Nanobody against a FeoA-like domain protein: what each substitution did at the interface

The target is the ferrous iron transporter FeoA-like domain-containing protein from Planctomycetota, and the binder is a nanobody of 121 residues. No binding was measured for anything below: structures and effects alike are computer predictions. Numbering runs sequentially along each chain as shown, so it is not a standard antibody scheme.

Target sequence: MMDRTLQSSFSTTGKSQMEKTNTKTLDKIQAGTAVRIAAIEAGRGLKNRLAAMGLLADVDIRVVRNDGAGQIIISVKSSKIILGRGMSHKVFVVEI
Starting design: QVQLVESGGGLVQAGGSLRLSCAASGYVLFISDMGWFRQAPGKEREGVAAMNMVIGRPLYADSVKGRFTISRDKGKNTVYLQMDSLKPEDTATYYCAALYVTRDLEDSQQWGQGTQVTVSS

Computed backbone of the complex, before any changes:
């Protein structure tokens, strides 16, 4: 698992650090949450297969199921896709 | 590594306007955030405005809200800061900053060299 804690806080009171990014990997997103895909860390072949299913940068998805122990089910438009834990660690997203 | 190219600073009278730009380039997985900080002599660096580059959400320091507008070109890693109704208190060196994720999946950041904004009364 990748822990993407960026040190930064952009404060409306003038703090000196840029605000911490809200970017997470998909495995950390709770069910019911809508997110936008920032990037997918995968080789070209896997990226092409995911894109054919509608999974690519700038696409919005919703997490349907994520109990932390099993596969992750997401919704892309009207379709549901099942992702294994290994793949969900490689999909970077921002909560909408 | 990300490289940042800033432009747009200068000298302007109070009440005037300036537009800063910052373009990011480099071999990275993606840039998550871009924005501006400023530092006046003898003061600590402070945040001015920032943009989440994935969803396009802006954020402003209270002192500039309503006067400054951050924007971007969608699909490019370029942000702009439109600074209107400038006051002498806005005089500072303005630094562009970017937060990004490397292709080795590491979080990193980069700062620009800074551009001077001077607002005379």
């Amino acid at each position: 698992m990748m822990d993407r804690t960026l040190q930064s806080s952009f404060s409306t009171t003038g703090k000196s650090q840029m605000e911490k990014t809200n970017t997470k990997t998909l495995d950390k997103i709770q069910a019911g949450t809508a997110v936008r895909i920032a990037a997918i860390e995968a080789g070209r072949g896997l990226k092409n297969r995911l894109a054919a299913m509608g999974l690519l940068a700038d696409v919005d998805i919703r997490v349907v199921r994520n109990d932390g122990a099993g596969q992750i089910i997401i919704s892309v438009k009207s379709s549901k896709i099942i992702l294994g834990r290994g793949m969900s660690h490689k999909v970077f997203v921002v909560e909408i | 590594q990300v490289q940042l190219v800033e432009s747009g600073g200068g000298l302007v009278q109070a009440g005037g306007s300036l537009r800063l730009s910052c373009a990011a380039s480099g071999y990275v997985l993606f840039i998550s955030d871009m924005g501006w900080f400023r530092q006046a002599p003898g003061k600590e660096r402070e945040g001015v405005a920032a943009m989440n580059m994935v969803i396009g959400r802006p954020l402003y320091a209270d002192s500039v809200k309503g006067r400054f507008t951050i924007s971007r070109d969608k699909g490019k890693n370029t942000v702009y800061l439109q600074m209107d109704s400038l006051k002498p208190e806005d005089t500072a060196t303005y630094y562009c900053a970017a937060l990004y994720v490397t292709r080795d999946l590491e979080d990193s950041q980069q700062w620009g060299q800074g551009t001077q904004v001077t607002v005379s009364s």

In the starting model, CDR1 placed L29 against target residues A39, E41 and F92, and F30 against T23, A38, A39 and F92. In CDR2, V54 lay against R36, A38 and V94, with its backbone hydrogen-bonded to R36. I55 touched R36 and V94, and L59 touched F10 and E19. In CDR3, L99 met L6 and M18, L105 met E41 and F92, and D107 formed a salt bridge with R4. The binder's R103 sat uncomfortably near the target's K47, both positively charged. Each mutant below is compared with the working design, meaning the best one so far.

1. The effect of F30→W/V54→F on binding was predicted to be strongly detrimental, so the working design stayed as it was. F30 (CDR1) had covered T23, A38, A39 and F92, while V54 (CDR2) had sat on R36, A38 and V94. The mutant gave no reliable placement, so its new contacts can't be read. Both replacements are bulkier, and I'd infer that the added size was hard to fit.

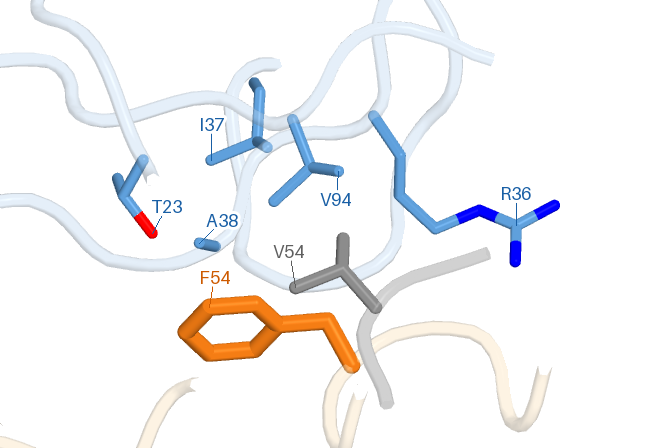
V54→F beside target residues T23, R36, I37, A38 and V94, with the old side chain gray, the new one orange and the target blue. Throughout, dashed lines are the polar contacts of just the one model drawn; only those that persist from model to model count as bonds in the text.

2. Note on L29→I/L59→R/S108→D: predicted binding went down, and none of the three was kept. L29 (CDR1) had rested on A39, E41 and F92, and L59 (CDR2) on F10 and E19. S108 (CDR3) had no lasting contact. The model did not settle on a trustworthy pose. One plausible factor is that arginine, being charged, is a poor replacement for leucine against F10, but the three changes can't be separated.

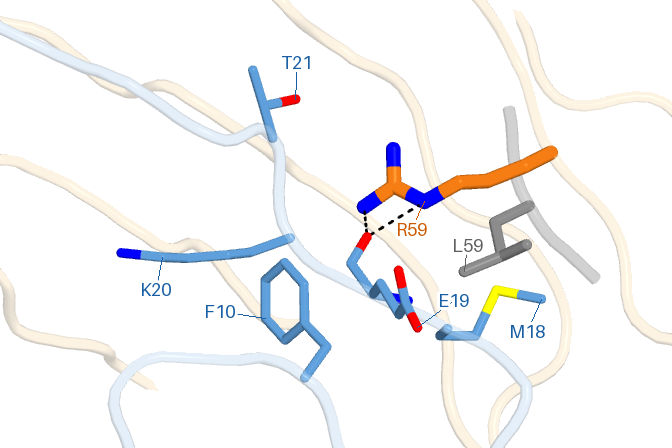
L59→R, shown with target residues F10, M18, E19, K20 and T21.

3. Per the model, F30→W/D107→L probably lowers affinity for the target by a wide margin, so neither was adopted. F30 still had its place over T23, A38, A39 and F92, and D107 (CDR3) its salt bridge with R4. The new side chains could not be placed with confidence. Leucine has no charge to offer R4, which may be part of the loss.

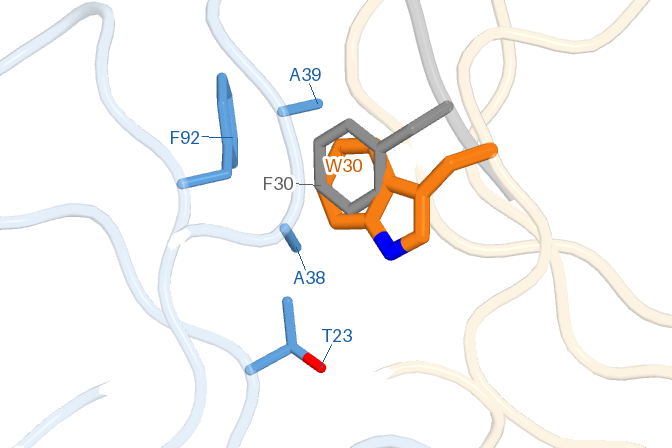
F30→W, shown with target residues T23, A38, A39 and F92.

4. V54→H/L99→M was predicted to be highly unfavorable for binding, and the working design was unchanged. V54 had lain on R36, A38 and V94, and L99 (CDR3) on L6 and M18. Again no dependable interface came out. Histidine is more polar than valine, which probably suits A38 and V94 less well. Methionine at 99 is still hydrophobic, so its share of the blame is unclear.

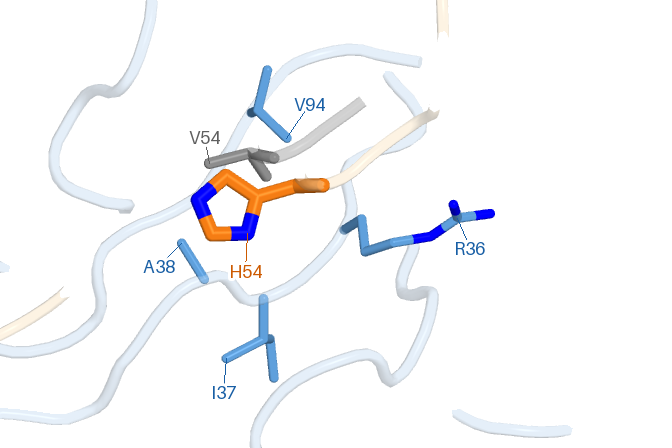
V54→H, shown with target residues R36, I37, A38 and V94.

5. The effect of F30→R/I55→T on binding was predicted to be strongly detrimental, and both substitutions were dropped. F30 had been buried against T23, A38, A39 and F92, and I55 (CDR2) had touched R36 and V94. The mutant's own pose was too uncertain to interpret. The likely problem is polarity: a charged arginine and a polar threonine replaced two hydrophobic side chains.

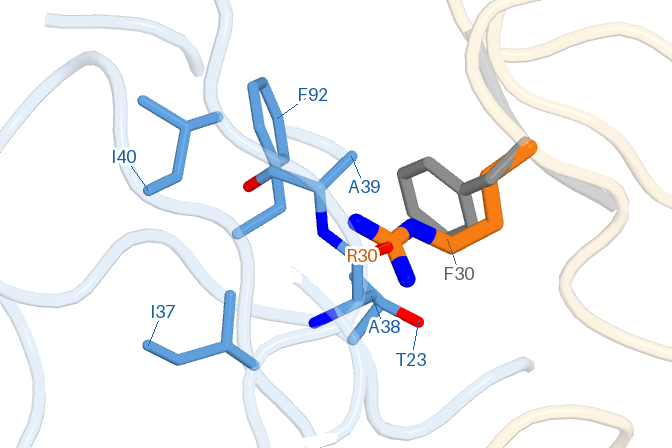
F30→R laid onto the earlier design's pose, with target residues T23, I37, A38, A39, I40 and F92.

6. Note on F30→Y/V101→P: predicted binding went down sharply, and the working design carried on without them. Tyrosine keeps the aromatic ring of F30, which had covered T23, A38, A39 and F92, but adds a polar hydroxyl. V101 (CDR3) had no steady partner on the target. Proline restricts the backbone, so it may have disturbed the loop. With no clear pose, the two effects can't be told apart.

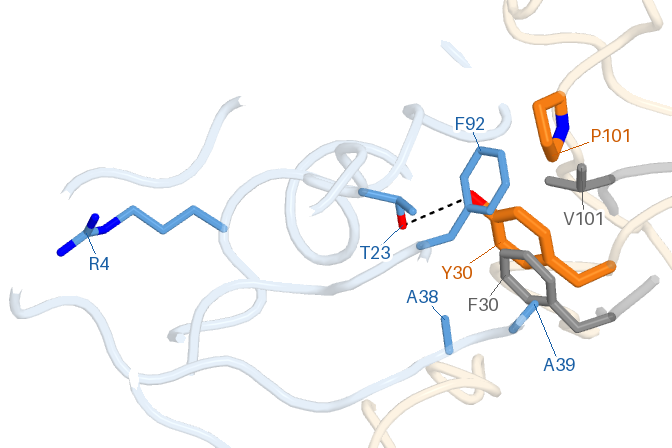
F30→Y/V101→P, shown with target residues R4, T23, A38, A39 and F92.

7. Per the model, S32→E/D107→M probably lowers affinity for the target substantially, so neither was carried forward. S32 (CDR1) had only grazed T21 and T23, while D107 held its salt bridge with R4. The mutant's contacts could not be resolved. Methionine cannot make that salt bridge, a reasonable though unproven explanation.

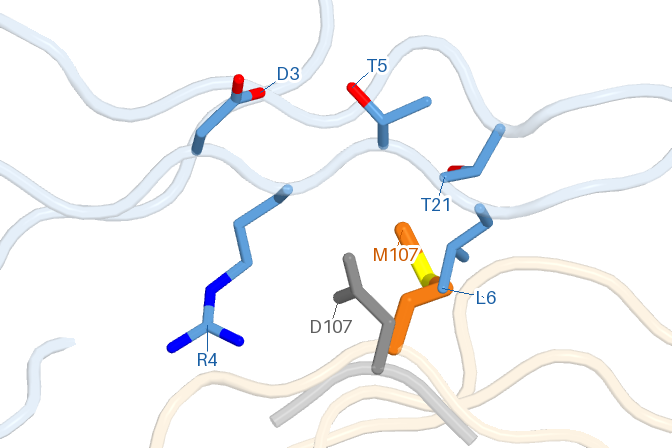
D107→M laid onto the earlier design's pose, with target residues D3, R4, T5, L6 and T21.

8. D33→Y/I55→L was predicted to be favorable for binding, and both substitutions joined the working design. D33 (CDR1) had lightly touched M18 and T21; Y33 lightly touched E19 instead. L55 kept the contacts with R36 and V94, and its backbone gained a hydrogen bond to R36. The whole pose shifted: R103 formed a salt bridge with E41, while F30 lost F92 and L105 lost E41. An uncharged tyrosine may suit the edge near E19 better than an acid, but the pair was not separated.

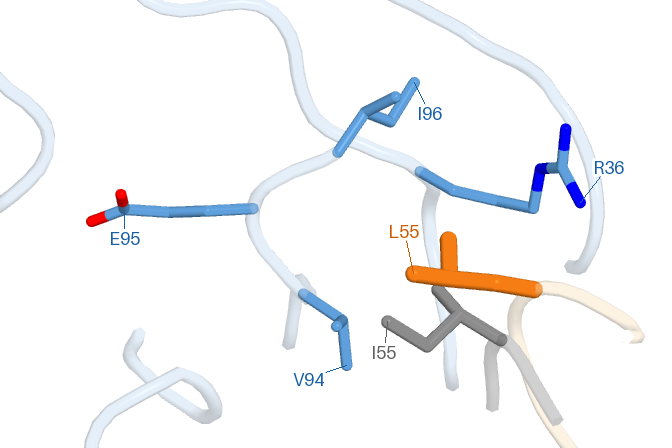
I55→L, shown with target residues R36, V94, E95 and I96.

9. The effect of F30→M/L105→F/D107→E on binding was predicted to be strongly detrimental, and the working design stayed put. F30 now lay on T23, A38 and A39, L105 (CDR3) on F92, and D107 had no steady contact. No believable pose emerged for the mutant. Since methionine and phenylalanine are both hydrophobic, loss of greasiness doesn't explain this, and the contacts don't single out a culprit.

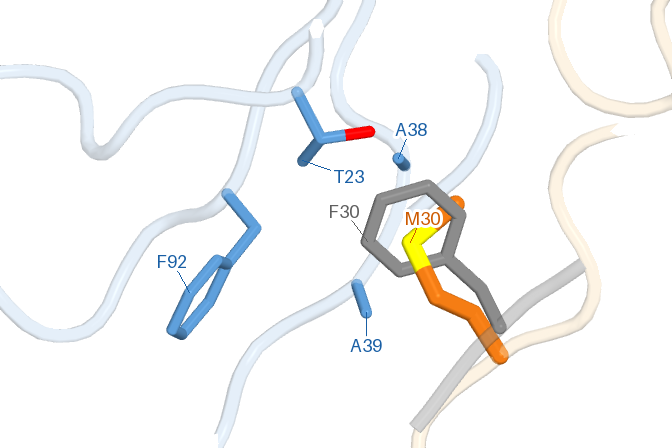
F30→M, shown with target residues T23, A38, A39 and F92.

10. Note on D107→Q/Q109→L: predicted binding stayed put, and neither was adopted. Neither residue had a steady contact beforehand. Afterwards Q107 brushed T21 and L109 brushed L6, both in CDR3, while a shift in pose brought R103 against E41. Such light touches would plausibly add little.

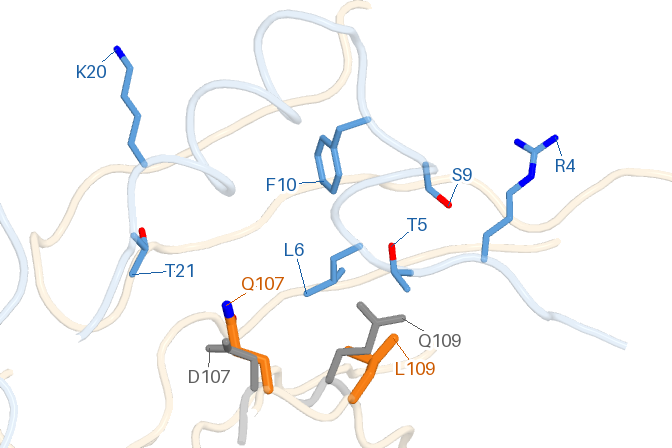
D107→Q/Q109→L, shown with target residues R4, T5, L6, S9, F10, K20 and T21.

11. Per the model, L55→I/L105→G probably does not alter affinity for the target, so the working design kept both leucines. I55 still met R36 and V94 but lost the backbone hydrogen bond to R36. G105 gave up the side chain that had touched F92, though its backbone hydrogen-bonded to E41. The pose moved, F30 regained F92, and R103 lost its salt bridge with E41. These gains and losses may simply have offset each other.

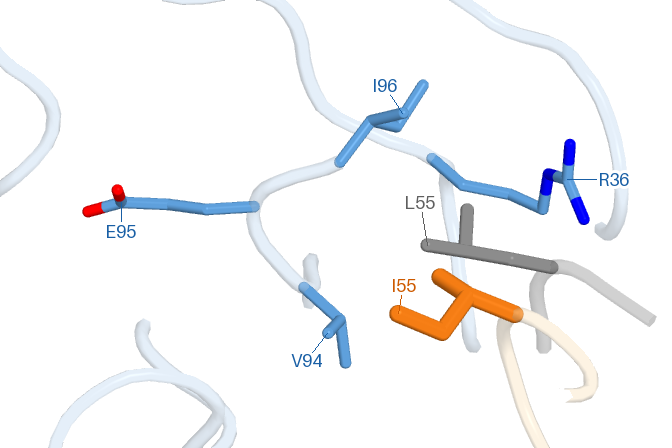
L55→I, shown with target residues R36, V94, E95 and I96.

12. L29→F/N52→H was predicted to be favorable for binding, and both were carried forward. F29 kept A39, E41 and F92 and added I40. H52 (CDR2) now lay against V94, where N52 had made no steady contact. The salt bridge between R103 and E41 disappeared, yet the prediction still improved. The larger aromatic side chain at 29 probably covers more of this hydrophobic patch, although H52 may deserve some credit too.

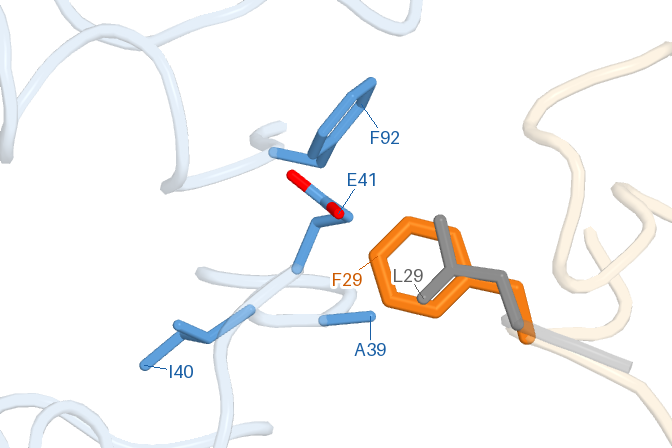
L29→F, shown with target residues A39, I40, E41 and F92.

13. The effect of F30→S/L105→M on binding was predicted to be strongly detrimental, and neither was kept. F30 had covered T23, A38 and A39, and L105 had met E41 and F92. The mutant could not be placed reliably. Serine is small and polar, so it probably left the alanines poorly covered; what methionine contributed is unknown.

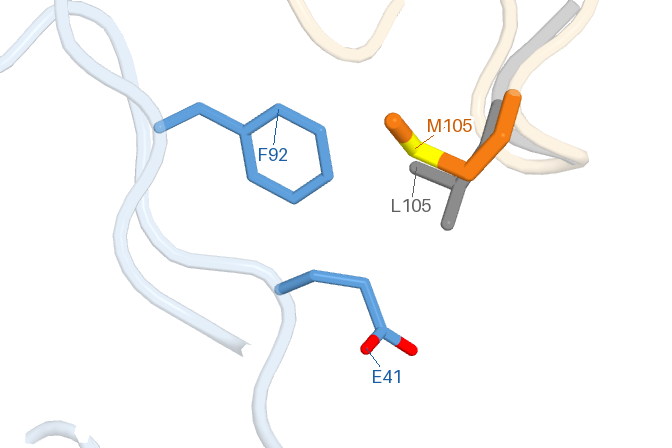
L105→M laid onto the earlier design's pose, with target residues E41 and F92.

14. Note on F30→I/S32→G/D107→Q: predicted binding went up, and all three entered the working design. I30 exchanged T23 for F92 while keeping A38 and A39. G32 retained only a faint touch on T21. D107 had sat near E19, acid against acid; Q107 instead lay on K20 and T21 and hydrogen-bonded to T21, including its backbone. V101 reached T23, and R103 regained its salt bridge with E41, though F29 lost I40. Removing the like charge near E19 is a likely help, but no single change can claim the gain.

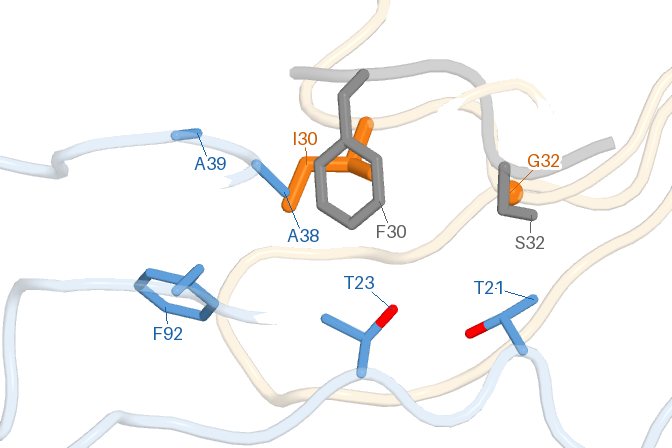
F30→I/S32→G, shown with target residues T21, T23, A38, A39 and F92.

15. Per the model, R103→Q/L105→F probably does not alter affinity for the target, and neither was adopted. R103 (CDR3) had held E41 through a salt bridge; Q103 had no steady contact. L105 had touched T23, K24 and F92, whereas F105 met E41 and F92. The pose shifted, with Y33 hydrogen-bonding to T21 and both H52 and L55 reaching T21. L55 lost its backbone bond to R36, and L99 lost T21. New contacts around T21 may have compensated for the missing charge pair.

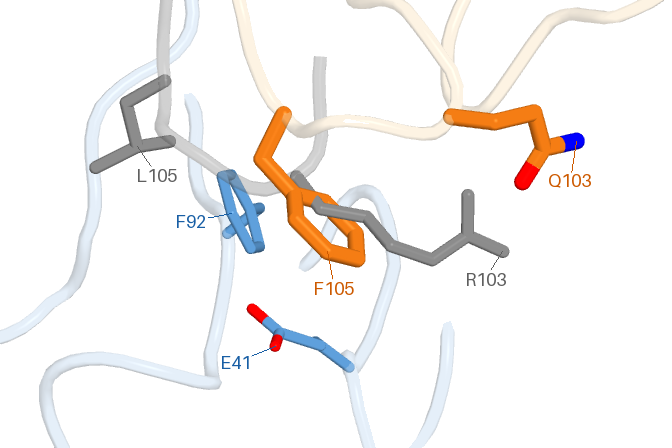
R103→Q/L105→F, with the old binder laid onto the new pose beside target residues E41 and F92.

16. I30→F/Q107→N/Q109→L was predicted to be unfavorable for binding, so the working design was retained. F30 gained T23 but lost F92. N107 lost everything Q107 had made with K20 and T21, and L109 moved from M18 to K15. F29 regained I40, but V101 lost T23 and L105 lost K24. Asparagine is shorter than glutamine, which may explain the empty spot at 107.

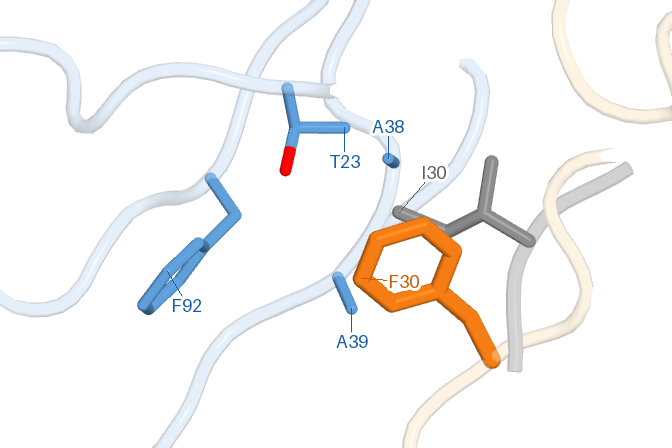
I30→F, shown with target residues T23, A38, A39 and F92.

17. The effect of I30→F/L55→I on binding was predicted to be strongly detrimental, and both were rejected. F30 again swapped F92 for T23. I55 kept V94 but lost R36, I96 and the backbone hydrogen bond to R36. In CDR3, V101 lost T21 and L105 lost T23 and K24. The thinner contact set fits the drop, though not which substitution mattered more.

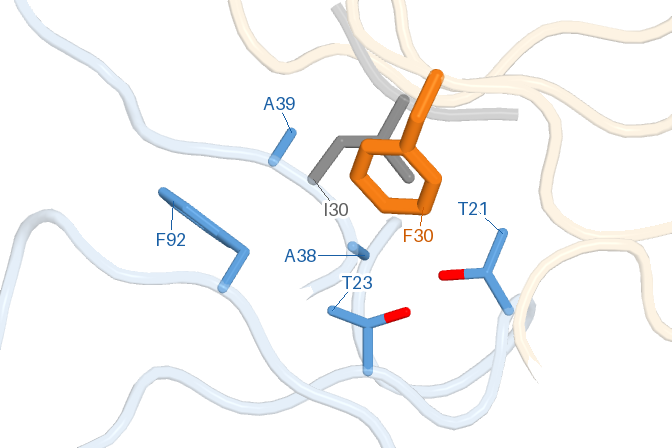
I30→F, shown with target residues T21, T23, A38, A39 and F92.

18. Note on F29→Y/L55→I: predicted binding went down sharply, and neither was carried forward. Y29 stayed on A39 and F92 and gained a hydrogen bond to E41. I55 kept only V94, again without the backbone bond to R36. V101 lost T23, L105 lost K24, and Q107 lost its hydrogen bond to the backbone of T21. One new polar contact evidently did not make up for these losses.

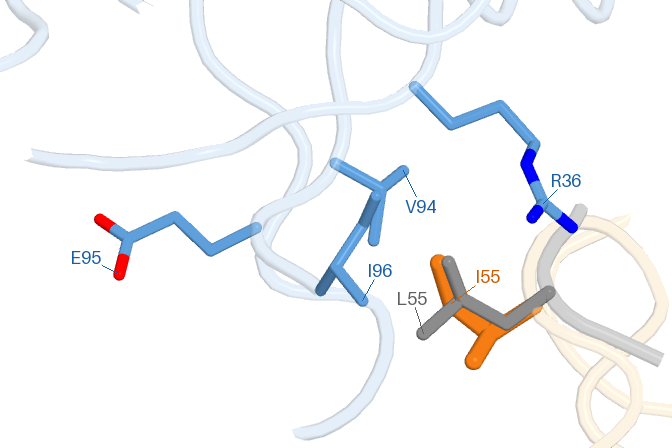
L55→I, shown with target residues R36, V94, E95 and I96.

19. Per the model, Y33→D/L55→E/L105→F probably lowers affinity for the target by a large amount, so the working design stood. Y33 had rested on T21, L55 on R36, V94 and I96, and L105 on T23, K24 and F92. The mutant yielded no interpretable interface. A charged glutamate is probably a poor match for V94 and I96, but three changes came together.

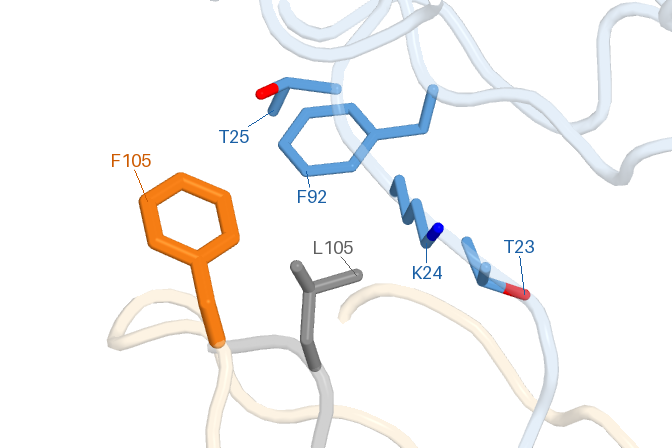
L105→F, shown with target residues T23, K24, T25 and F92.

The best design overall was therefore the mutant from paragraph 14, predicted to be far better than the start. It carries L29→F, F30→I, S32→G, D33→Y, N52→H, I55→L and D107→Q.

Final design: QVQLVESGGGLVQAGGSLRLSCAASGYVFIIGYMGWFRQAPGKEREGVAAMHMVLGRPLYADSVKGRFTISRDKGKNTVYLQMDSLKPEDTATYYCAALYVTRDLEQSQQWGQGTQVTVSS

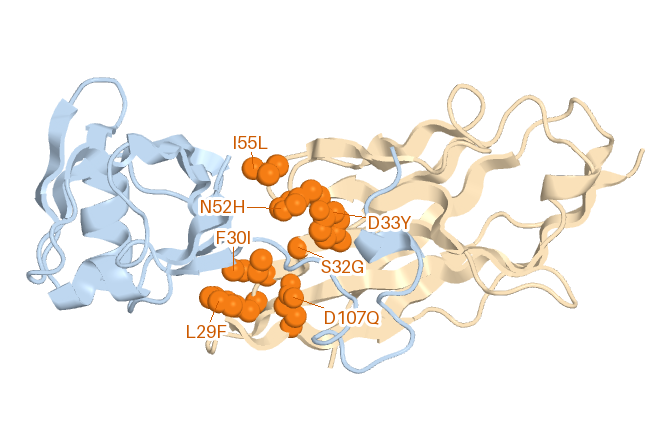
The whole final complex, with the target pale blue, the binder pale orange and the side chains that differ from the start as orange spheres.

So what does this target want from a binder? Every mutant combined at least two substitutions, so these are leanings in the predictions, not isolated effects.

The hydrophobic center is A38, A39, F92 and V94. For it, the predictions favor phenylalanine at 29, isoleucine at 30 and valine at 54. Position 30 looks fussy: every mutant with tryptophan, tyrosine, arginine, methionine or serine there fell sharply, and returning to phenylalanine also came with losses. Phenylalanine or histidine at 54 is best avoided.

At 55, leucine looks best, reaching R36, V94 and I96 while its backbone bonds to R36. Isoleucine was neutral once but accompanied two large drops, and threonine and glutamate appeared only in poor mutants.

Around K20 and T21, the predictions favor a neutral, polar side chain long enough to reach, such as glutamine at 107. Asparagine, glutamate, leucine and methionine there all came with losses. Tyrosine at 33 and histidine at 52 also serve T21, the latter through a hydrogen bond to its backbone.

Elsewhere, hydrophobic side chains at 59 and 99 cover L6, F10 and M18. Arginine at 103 pairs with E41, but looks replaceable. Position 105 is ambiguous: leucine is the safe choice, while glycine and phenylalanine each appeared in a neutral mutant. Above all, avoid placing charges against the hydrophobic center or an acid beside E19.